# Editing a nanobody against a plasmid stabilisation system protein

The target was the plasmid stabilisation system protein from Methanomicrobiales, possibly one domain of it: MRYTLIYSKRAQRKLKRLPEEAAARIVRALELLAEEEYPHLQVKRLTNLPLFSLRVGTHRVILAFEHRQLVIMAVALDHRKNAYDNL

The starting binder was this nanobody, numbered sequentially rather than by an antibody scheme: DVQLVESGGGLVQAGGSLRLSCAASGFTISEYIMYWGRQAPGKGREWVSGISEEDGFTAYAKSVKGRFTISRDNAKNTLYLQMNNLKPEDTALYYCARLDVDDFLKEYWGQGTQVTVSS

In silico complex, binder last:
Amino acid sequence: MRYTLIYSKRAQRKLKRLPEEAAARIVRALELLAEEEYPHLQVKRLTNLPLFSLRVGTHRVILAFEHRQLVIMAVALDHRKNAYDNL
Amino acid sequence: DVQLVESGGGLVQAGGSLRLSCAASGFTISEYIMYWGRQAPGKGREWVSGISEEDGFTAYAKSVKGRFTISRDNAKNTLYLQMNNLKPEDTALYYCARLDVDDFLKEYWGQGTQVTVSS
């Protein structure tokens, strides 16, 4: 079952500011996810929140499921792999 | 600094309505994902409803969808939860929270406001 992708304005602005290759990789990953029959099995649920994350390269995408919509709420750097962790 | 202060809770009969408010200071609420959560006695915290930055995409837990409405007033820097057709199982301490998507280690919560629904 396909989902319709909905991008928030924050997500759209962030994608426009990313290098073209990174933005394209993220969009491609989201389009593939929206075509999955069970997309929620392909993402990590945030603890105690009905929000999910999908890692794409050095970024993560925060998203929600609403009926047949996959709502892209934010795109952010994935701090898990950043080396600046001792401050 | 960052503060969230909830208000509007109280005792209400089943079927009644309440409107919760969350006054935010130290940041602009439209720049963050904001949500309402609740904690019933002896249970962990449960997400109730959230609202995205800027455009205000909203989402609801299944148990409250159709009965609760999240909204915000950016001029007052205040988040709202309109709760209609309240049920005893809605009894909980309700709190608002800010989620910083750039740093998932930082969630800010208010002290909460008690909602008690009698049968």
């Amino acid at each position: 079952m396909r989902y319709t992708l909905i991008y928030s304005k924050r997500a759209q602005r962030k994608l426009k500011r990313l290098p073209e290759e990174a933005a394209a990789r993220i969009v491609r990953a989201l389009e593939l996810l929206a075509e999955e029959e069970y997309p929620h099995l392909q993402v990590k649920r945030l603890t105690n929140l009905p929000l999910f994350s999908l890692r794409v390269g050095t970024h993560r995408v925060i998203l929600a499921f609403e009926h047949r919509q996959l709502v892209i709420m934010a795109v952010a750097l994935d701090h898990r792999k950043n080396a600046y962790d001792n401050l | 600094d960052v503060q969230l202060v909830e208000s509007g809770g109280g005792l209400v009969q089943a079927g009644g309505s309440l409107r919760l408010s969350c006054a935010a200071s130290g940041f602009t609420i439209s720049e963050y994902i904001m949500y309402w959560g609740r904690q019933a006695p002896g249970k962990g915290r449960e997400w109730v409803s959230g609202i995205s930055e800027e455009d205000g995409f909203t989402a609801y837990a299944k148990s409250v969808k159709g009965r609760f409405t999240i909204s915000r007033d950016n001029a007052k820097n205040t988040l709202y939860l309109q709760m209609n057709n309240l049920k005893p199982e809605d009894t909980a301490l309700y709190y608002c929270a800010r989620l910083d998507v750039d740093d998932f280690l930082k969630e800010y919560w208010g002290q909460g406001t008690q909602v008690t629904v009698s049968s």

Every structure and outcome here came from comparing computed predictions, and none was measured.

1. With binder tyrosine 35 to threonine in CDR1 and glutamate 107 to tyrosine in CDR3, predicted association with the target deteriorated. Tyr35 had rested against target Leu49, a loop residue that Glu107 only grazed. The variant could not be placed reliably on the target. A small threonine may have covered that leucine poorly, but either edit could have been responsible. The starting design remained the incumbent.

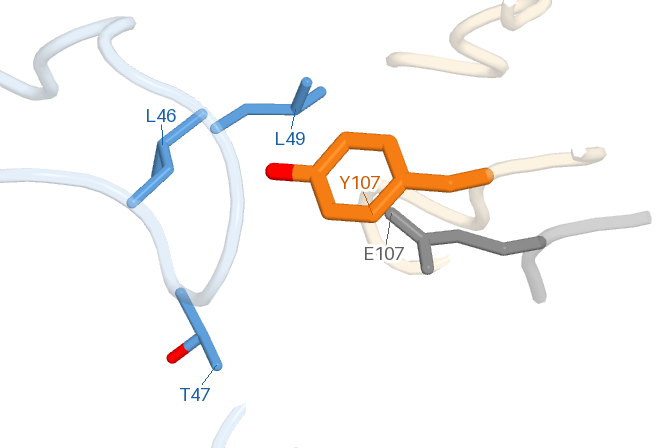
Glutamate 107 to tyrosine near target Leu46 and Leu49, with the old side chain gray, the new one orange and target residues blue. Dashes in these pictures mark polar contacts in a single prediction; the text counts only contacts that most of the models share.

2. The variant carrying valine 101 to leucine, in CDR3, was predicted to be about as good a binder as the incumbent. Val101 had lain against Ala74 on a target strand. Leucine offered similar hydrophobic chemistry with more reach, but the pose was too uncertain to show where it went. Valine stayed.

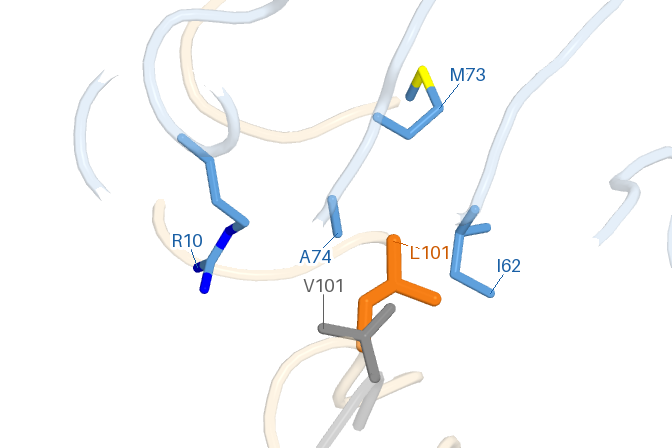
Valine 101 to leucine near target Ile62, Met73 and Ala74.

3. Checked in silico, tyrosine 35 to valine with valine 101 to serine looked like a downgrade. The original side chains had met target Leu49 and Ala74, respectively, and the variant had no dependable pose. Shrinking both, and making one polar, plausibly cost hydrophobic contact. Neither edit was kept.

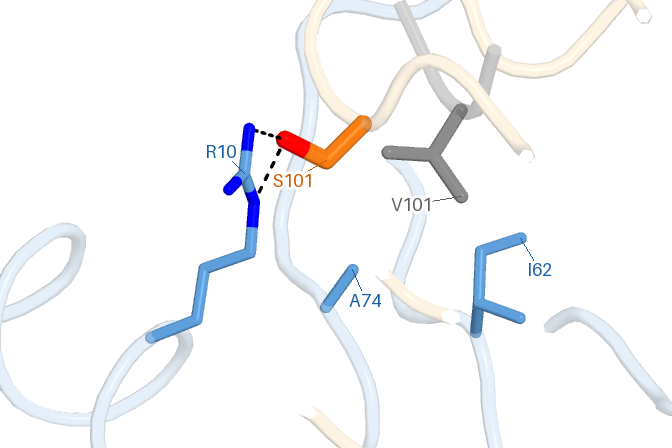
Valine 101 to serine near target Arg10, Ile62 and Ala74.

4. Next came glutamate 107 to glutamine, and predicted affinity was maintained. Both side chains merely brushed target Leu49, which suggested that the negative charge mattered little at this edge of the interface. The incumbent stood.

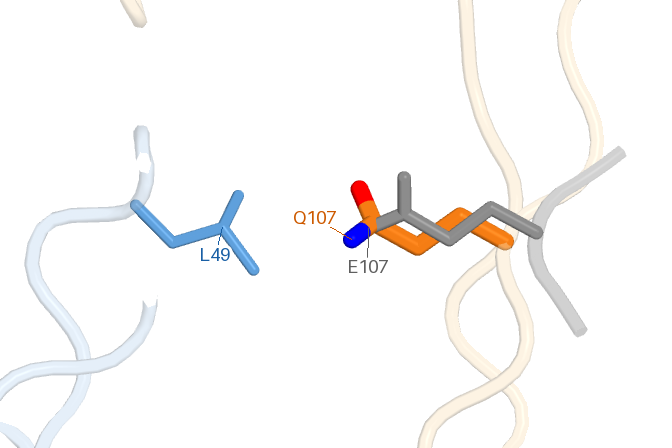
Glutamate 107 to glutamine beside target Leu49.

5. Phenylalanine 57 to threonine, in CDR2, rendered the binder less potent in its modelled binding. The ring had leaned on Val71 in a target strand. The variant's placement was uncertain, but a short, partly polar side chain probably could not replace that broad nonpolar face. Phe57 was retained.

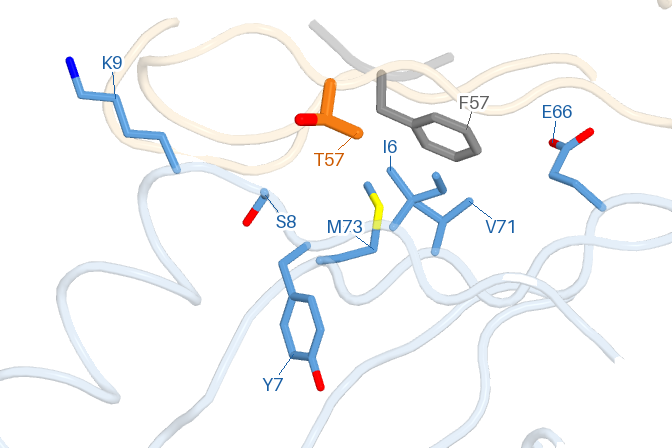
Phenylalanine 57 to threonine near target Glu66, Val71 and Met73.

6. The model estimated that glutamate 54 to aspartate, in CDR2, left binding about the same. Glu54 had formed a salt bridge with Arg13 on a target helix, whereas the shorter Asp54 settled against target Lys9. One contact may have compensated for the other. The edit was not carried forward.

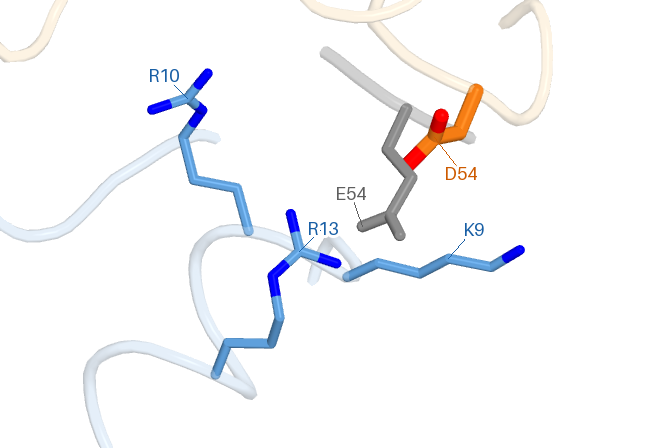
Glutamate 54 to aspartate near target Lys9, Arg10 and Arg13.

7. With serine 52 to arginine and glutamate 54 to aspartate, both in CDR2, predicted association seemed to hold. Ser52 had only skimmed target Met73, while Glu54 had paired with target Arg13. Without a trustworthy pose, the contacts could not explain how a large, positive arginine was tolerated. The incumbent was unchanged.

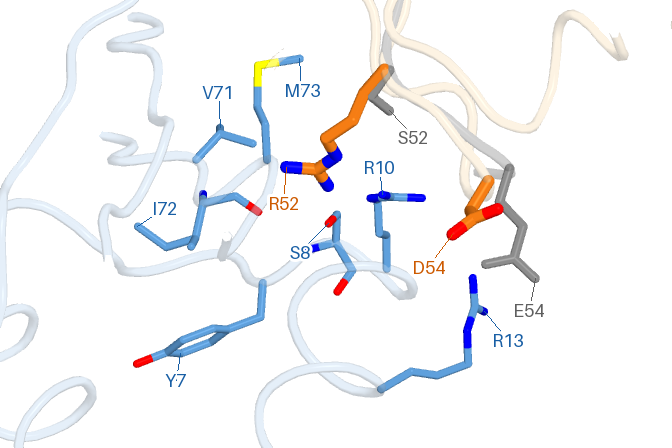
Serine 52 to arginine and glutamate 54 to aspartate, laid onto the earlier design's pose, near target Arg10, Arg13 and Met73.

8. The variant combining isoleucine 33 to tyrosine, in CDR1, with valine 101 to leucine was predicted to be a far better binder than the incumbent. Tyr33 kept the contact with target Met73 and added target Leu51. Leu101 kept target Ala74 and also reached Met73, so the two larger side chains seemed to cover one hydrophobic patch more fully. Since Leu101 alone had made little difference, the gain apparently needed Tyr33, either by itself or in partnership with the leucine. This variant became the incumbent.

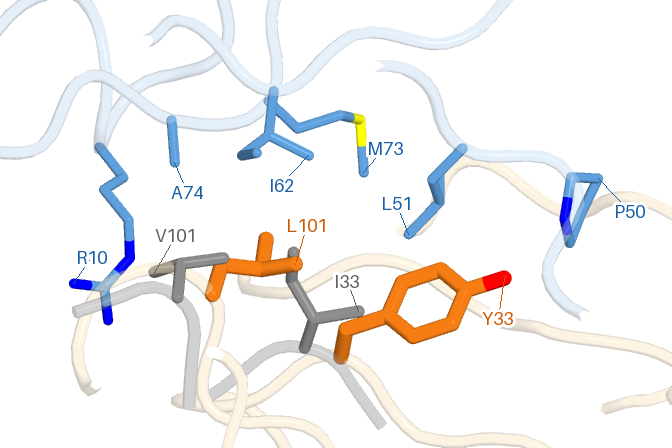
Isoleucine 33 to tyrosine and valine 101 to leucine near target Leu51, Met73 and Ala74.

9. Checked computationally, alanine 59 to histidine in CDR2, with aspartate 100 to asparagine and phenylalanine 104 to aspartate in CDR3, looked like an upgrade. Ala59 had grazed target Glu66, and His59 also brushed target Pro50, Leu51 and Ala64. Position 100 had no lasting contact in either form. Phe104 had rested on target His79, whereas Asp104 lightly touched both it and target Arg60.

Elsewhere, binder Lys65 gained a salt bridge with target Glu66, Leu101 reached target Ile62, and the Asp103 backbone hydrogen-bonded to target Arg60. The Glu31 backbone lost its bond to target Arg10, and Phe57 left target Ile6. The benefit may have come from these indirect adjustments, and no single edit could be credited. All three were carried forward.

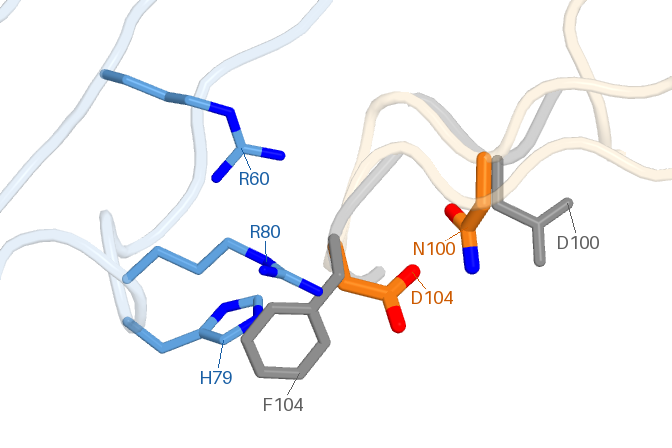
Phenylalanine 104 to aspartate and aspartate 100 to asparagine near target Arg60 and His79.

10. The edits here were serine 52 to phenylalanine, histidine 59 to isoleucine and, in CDR3, leucine 105 to glutamate. Predicted affinity worsened greatly. Phe52 met target Val71 and Met73, and Ile59 met target Glu66. However, Leu105 had nestled against target Leu46, Arg60 and Ile62, and Glu105 held none of them. Binder Asp55 also lost its packing with target Lys9, and the Asp103 backbone its bond to Arg60. Replacing a hydrophobic anchor with a charge may have outweighed the gains, which included a salt bridge from binder Asp104 to Arg60. The variant was dropped.

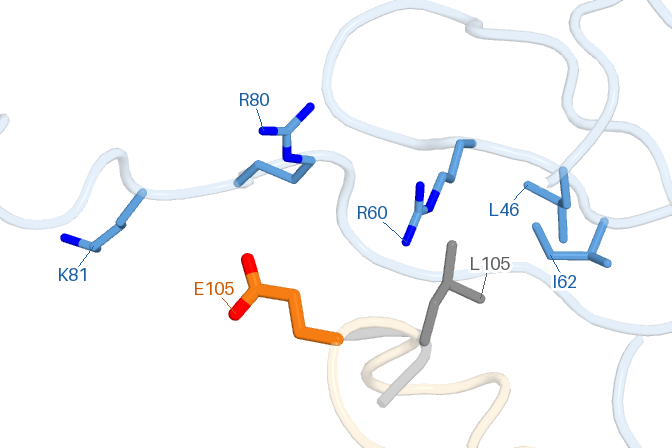
Leucine 105 to glutamate near target Leu46, Arg60 and Ile62.

11. Aspartate 102 to glutamate, in CDR3, rendered the binder neither more nor less potent in the prediction. Both acids lay against target Arg10 and formed a salt bridge with it, so the extra length seemed to add nothing. Binder Leu105 lost contact with target Ile62 at no evident cost. Asp102 stayed.

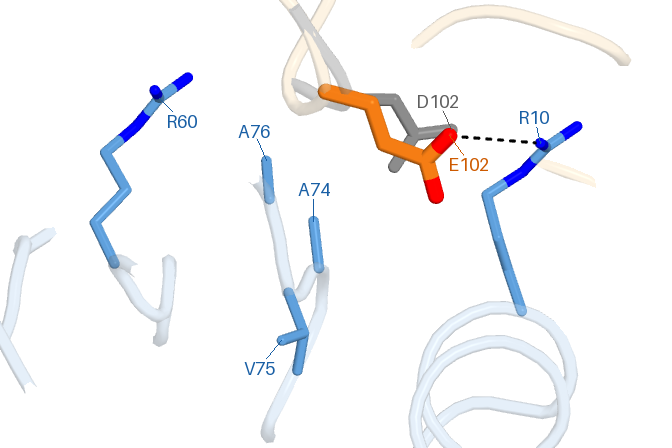
Aspartate 102 to glutamate near target Arg10, Arg60 and Ala74.

12. The model estimated that glutamate 31 to aspartate, in CDR1, did not appreciably change binding. Either residue made only glancing contact with target Arg10, so shortening the acid probably had little to disturb. The incumbent was kept.

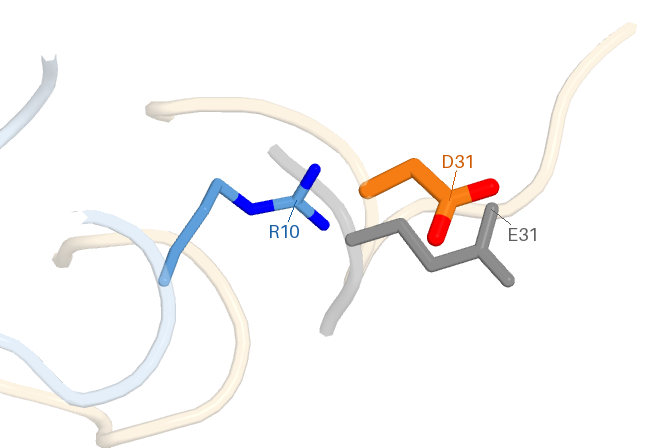
Glutamate 31 to aspartate beside target Arg10.

13. With aspartate 55 to histidine in CDR2 and aspartate 103 to leucine in CDR3, modelled association deteriorated. Asp55 had fitted against target Ser8 and Lys9 and hydrogen-bonded to the Lys9 backbone, but His55 made no persistent contact. Leu103 preserved the bond from its own backbone to target Arg60. This pointed to position 55 as the likelier cause, since a compact carboxylate is well suited to accepting a backbone hydrogen bond. Both edits were discarded.

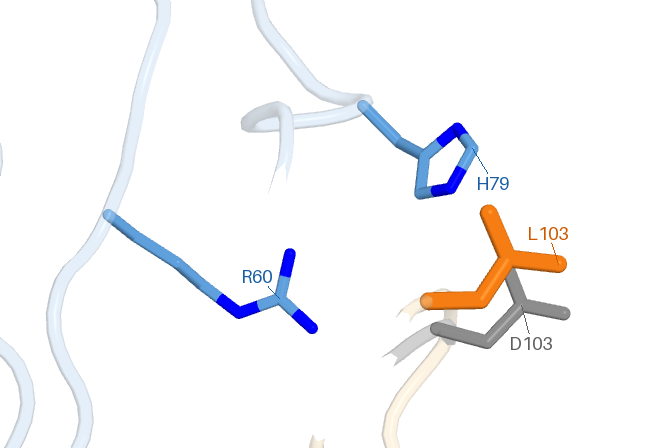
Aspartate 103 to leucine near target Arg60 and His79.

14. The variant with leucine 101 to isoleucine and leucine 105 to tryptophan was predicted to be a far worse binder than the incumbent. Ile101 kept target Ile62, exchanged target Met73 for Ala74, and lost the bond from its backbone to target Arg60. Trp105 met the same residues as Leu105. Binder Leu99 gained target Leu49, but the Asp103 backbone also released Arg60, and Asp102 stopped packing against target Arg10. Isoleucine's branching near the backbone, or tryptophan's bulk, may have distorted CDR3. Both leucines stayed.

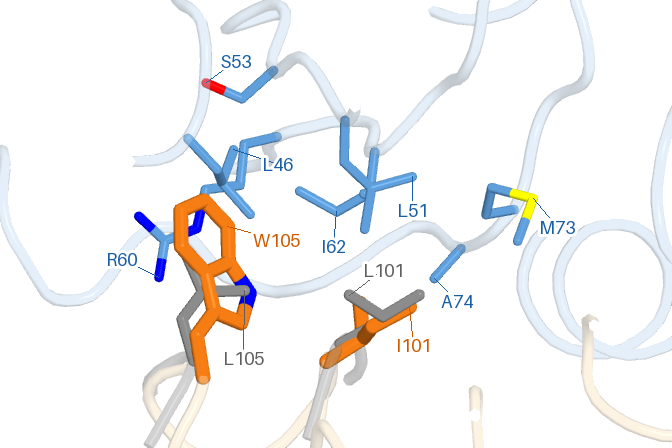
Leucine 101 to isoleucine and leucine 105 to tryptophan near target Leu46, Arg60, Ile62 and Met73.

15. Checked in silico, aspartate 102 to glutamine looked like an upgrade. Gln102 gave up the salt bridge with target Arg10 but still lay against that residue. It added contact with target Ala74 and hydrogen bonds to target Lys14 and the target's Met73 backbone, while the binder's Glu31 backbone regained its bond to Arg10. Because the similarly sized glutamate had brought no gain, the advantage probably lay in the neutral amide, which can both donate and accept hydrogen bonds. This variant became the incumbent.

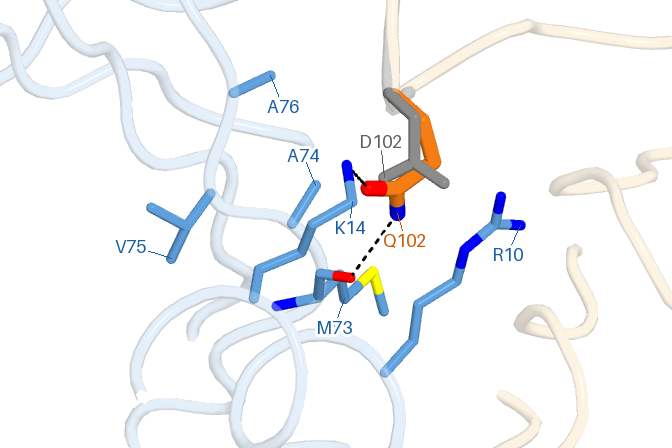
Aspartate 102 to glutamine near target Arg10, Lys14, Met73 and Ala74.

16. Then came phenylalanine 57 to leucine, histidine 59 to asparagine and aspartate 103 to threonine. Computed affinity worsened. Phe57 had spanned target Glu66, Val71 and Met73, whereas Leu57 scarcely reached Val71. Asn59 hydrogen-bonded to Glu66, but binder Lys65 lost its salt bridge there, and Gln102 lost its bond to target Lys14. The Thr103 backbone still held target Arg60. Given the earlier threonine result at position 57, losing the ring was a plausible cause. None of the edits was kept.

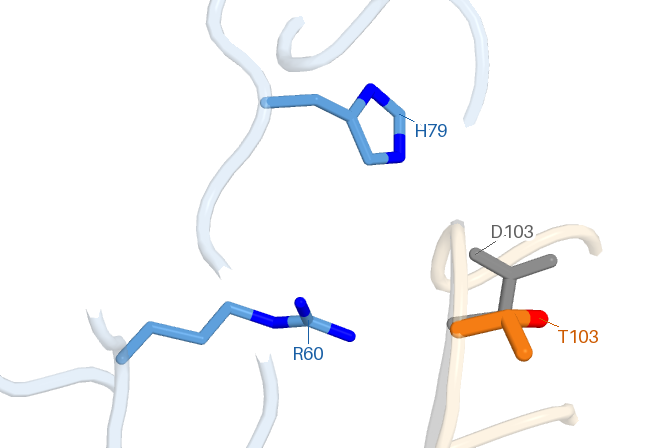
Aspartate 103 to threonine near target Arg60 and His79.

17. Tyrosine 35 to phenylalanine with leucine 101 to lysine rendered the binder far less potent in its predicted binding. Phe35 still rested on target Leu49, but Lys101 left target Arg60, Ile62 and Met73 for Ala76. The whole pose shifted, and although binder Ser52 and Glu53 found new contacts, Glu53 and Glu54 lost their salt bridges to target Arg10 and Arg13. A positive charge probably suited neither the hydrophobic patch nor the neighbouring Arg60, though the lysine was not tested alone. The incumbent stood.

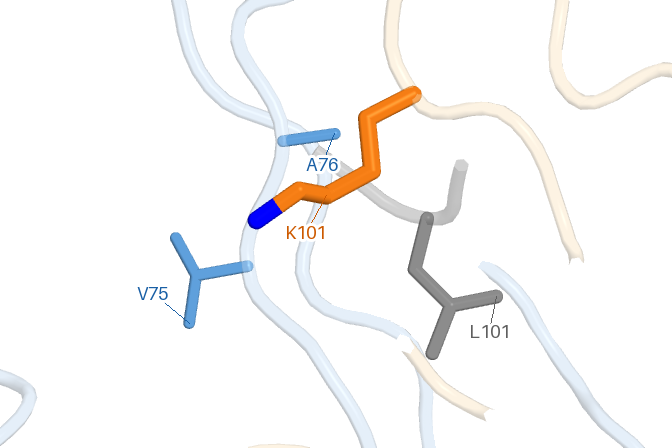
Leucine 101 to lysine near target Val75 and Ala76, with the old binder laid onto the new pose.

18. The model estimated that tyrosine 35 to isoleucine, asparagine 100 to glutamine and aspartate 103 to serine together diminished binding sharply. Ile35 only skimmed target Leu49, Gln100 lost a faint contact with target Arg60, and Ser103 no longer held that arginine through its backbone. Binder Phe57 and Lys65 also let go of target Glu66, although His59 gained a hydrogen bond to it. The damage seemed to be spread across the interface and could not be assigned to one edit. The variant was rejected.

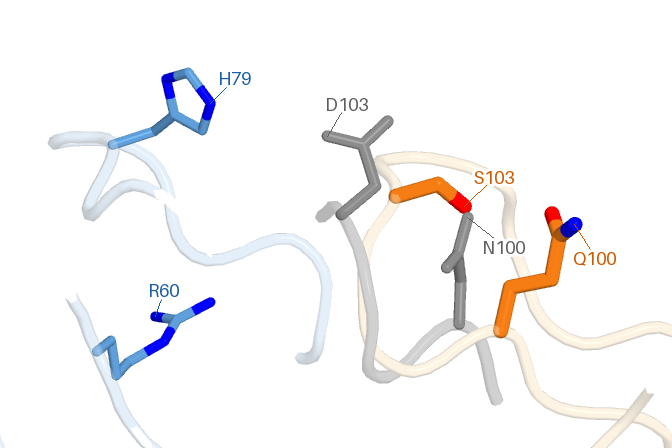
Aspartate 103 to serine and asparagine 100 to glutamine near target Arg60 and His79.

The best design overall was variant 15, predicted to bind far better than the start. It had acquired Tyr33, His59, Asn100, Leu101, Gln102 and Asp104, and its interface was modelled with confidence.

Its sequence was: DVQLVESGGGLVQAGGSLRLSCAASGFTISEYYMYWGRQAPGKGREWVSGISEEDGFTHYAKSVKGRFTISRDNAKNTLYLQMNNLKPEDTALYYCARLNLQDDLKEYWGQGTQVTVSS

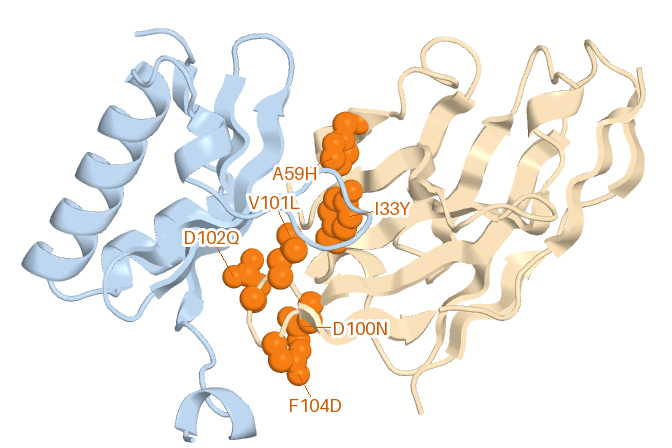
The whole final complex, with the target pale blue, the binder pale orange and side chains that differ from the start as orange spheres.

Against this target, the predictions favored broad hydrophobic coverage of the strands and the adjoining loop. Binder Tyr33, Phe57 and Leu101 converged on target Met73, Tyr35 and framework Trp47 covered target Leu49, and Leu105 lay against target Leu46, Arg60 and Ile62. That argued for aromatic rings at positions 33, 35 and 57 and leucines at 101 and 105, though much of the evidence came from combined edits, and Trp47 was never varied.

Around that core, the favored design offered matching polar groups. Its acids at 53 and 54 paired with target Arg10 and Arg13, Asp55 bonded to the target's Lys9 backbone, Lys65 paired with target Glu66, and the CDR3 backbone held target Arg60. At position 102, glutamine was preferred to either acid, even at the price of a salt bridge. The predictions disfavored variants that removed the ring at 35 or 57, replaced Asp55, put a charge at 101 or 105, or loosened the CDR3 backbone's hold on Arg60.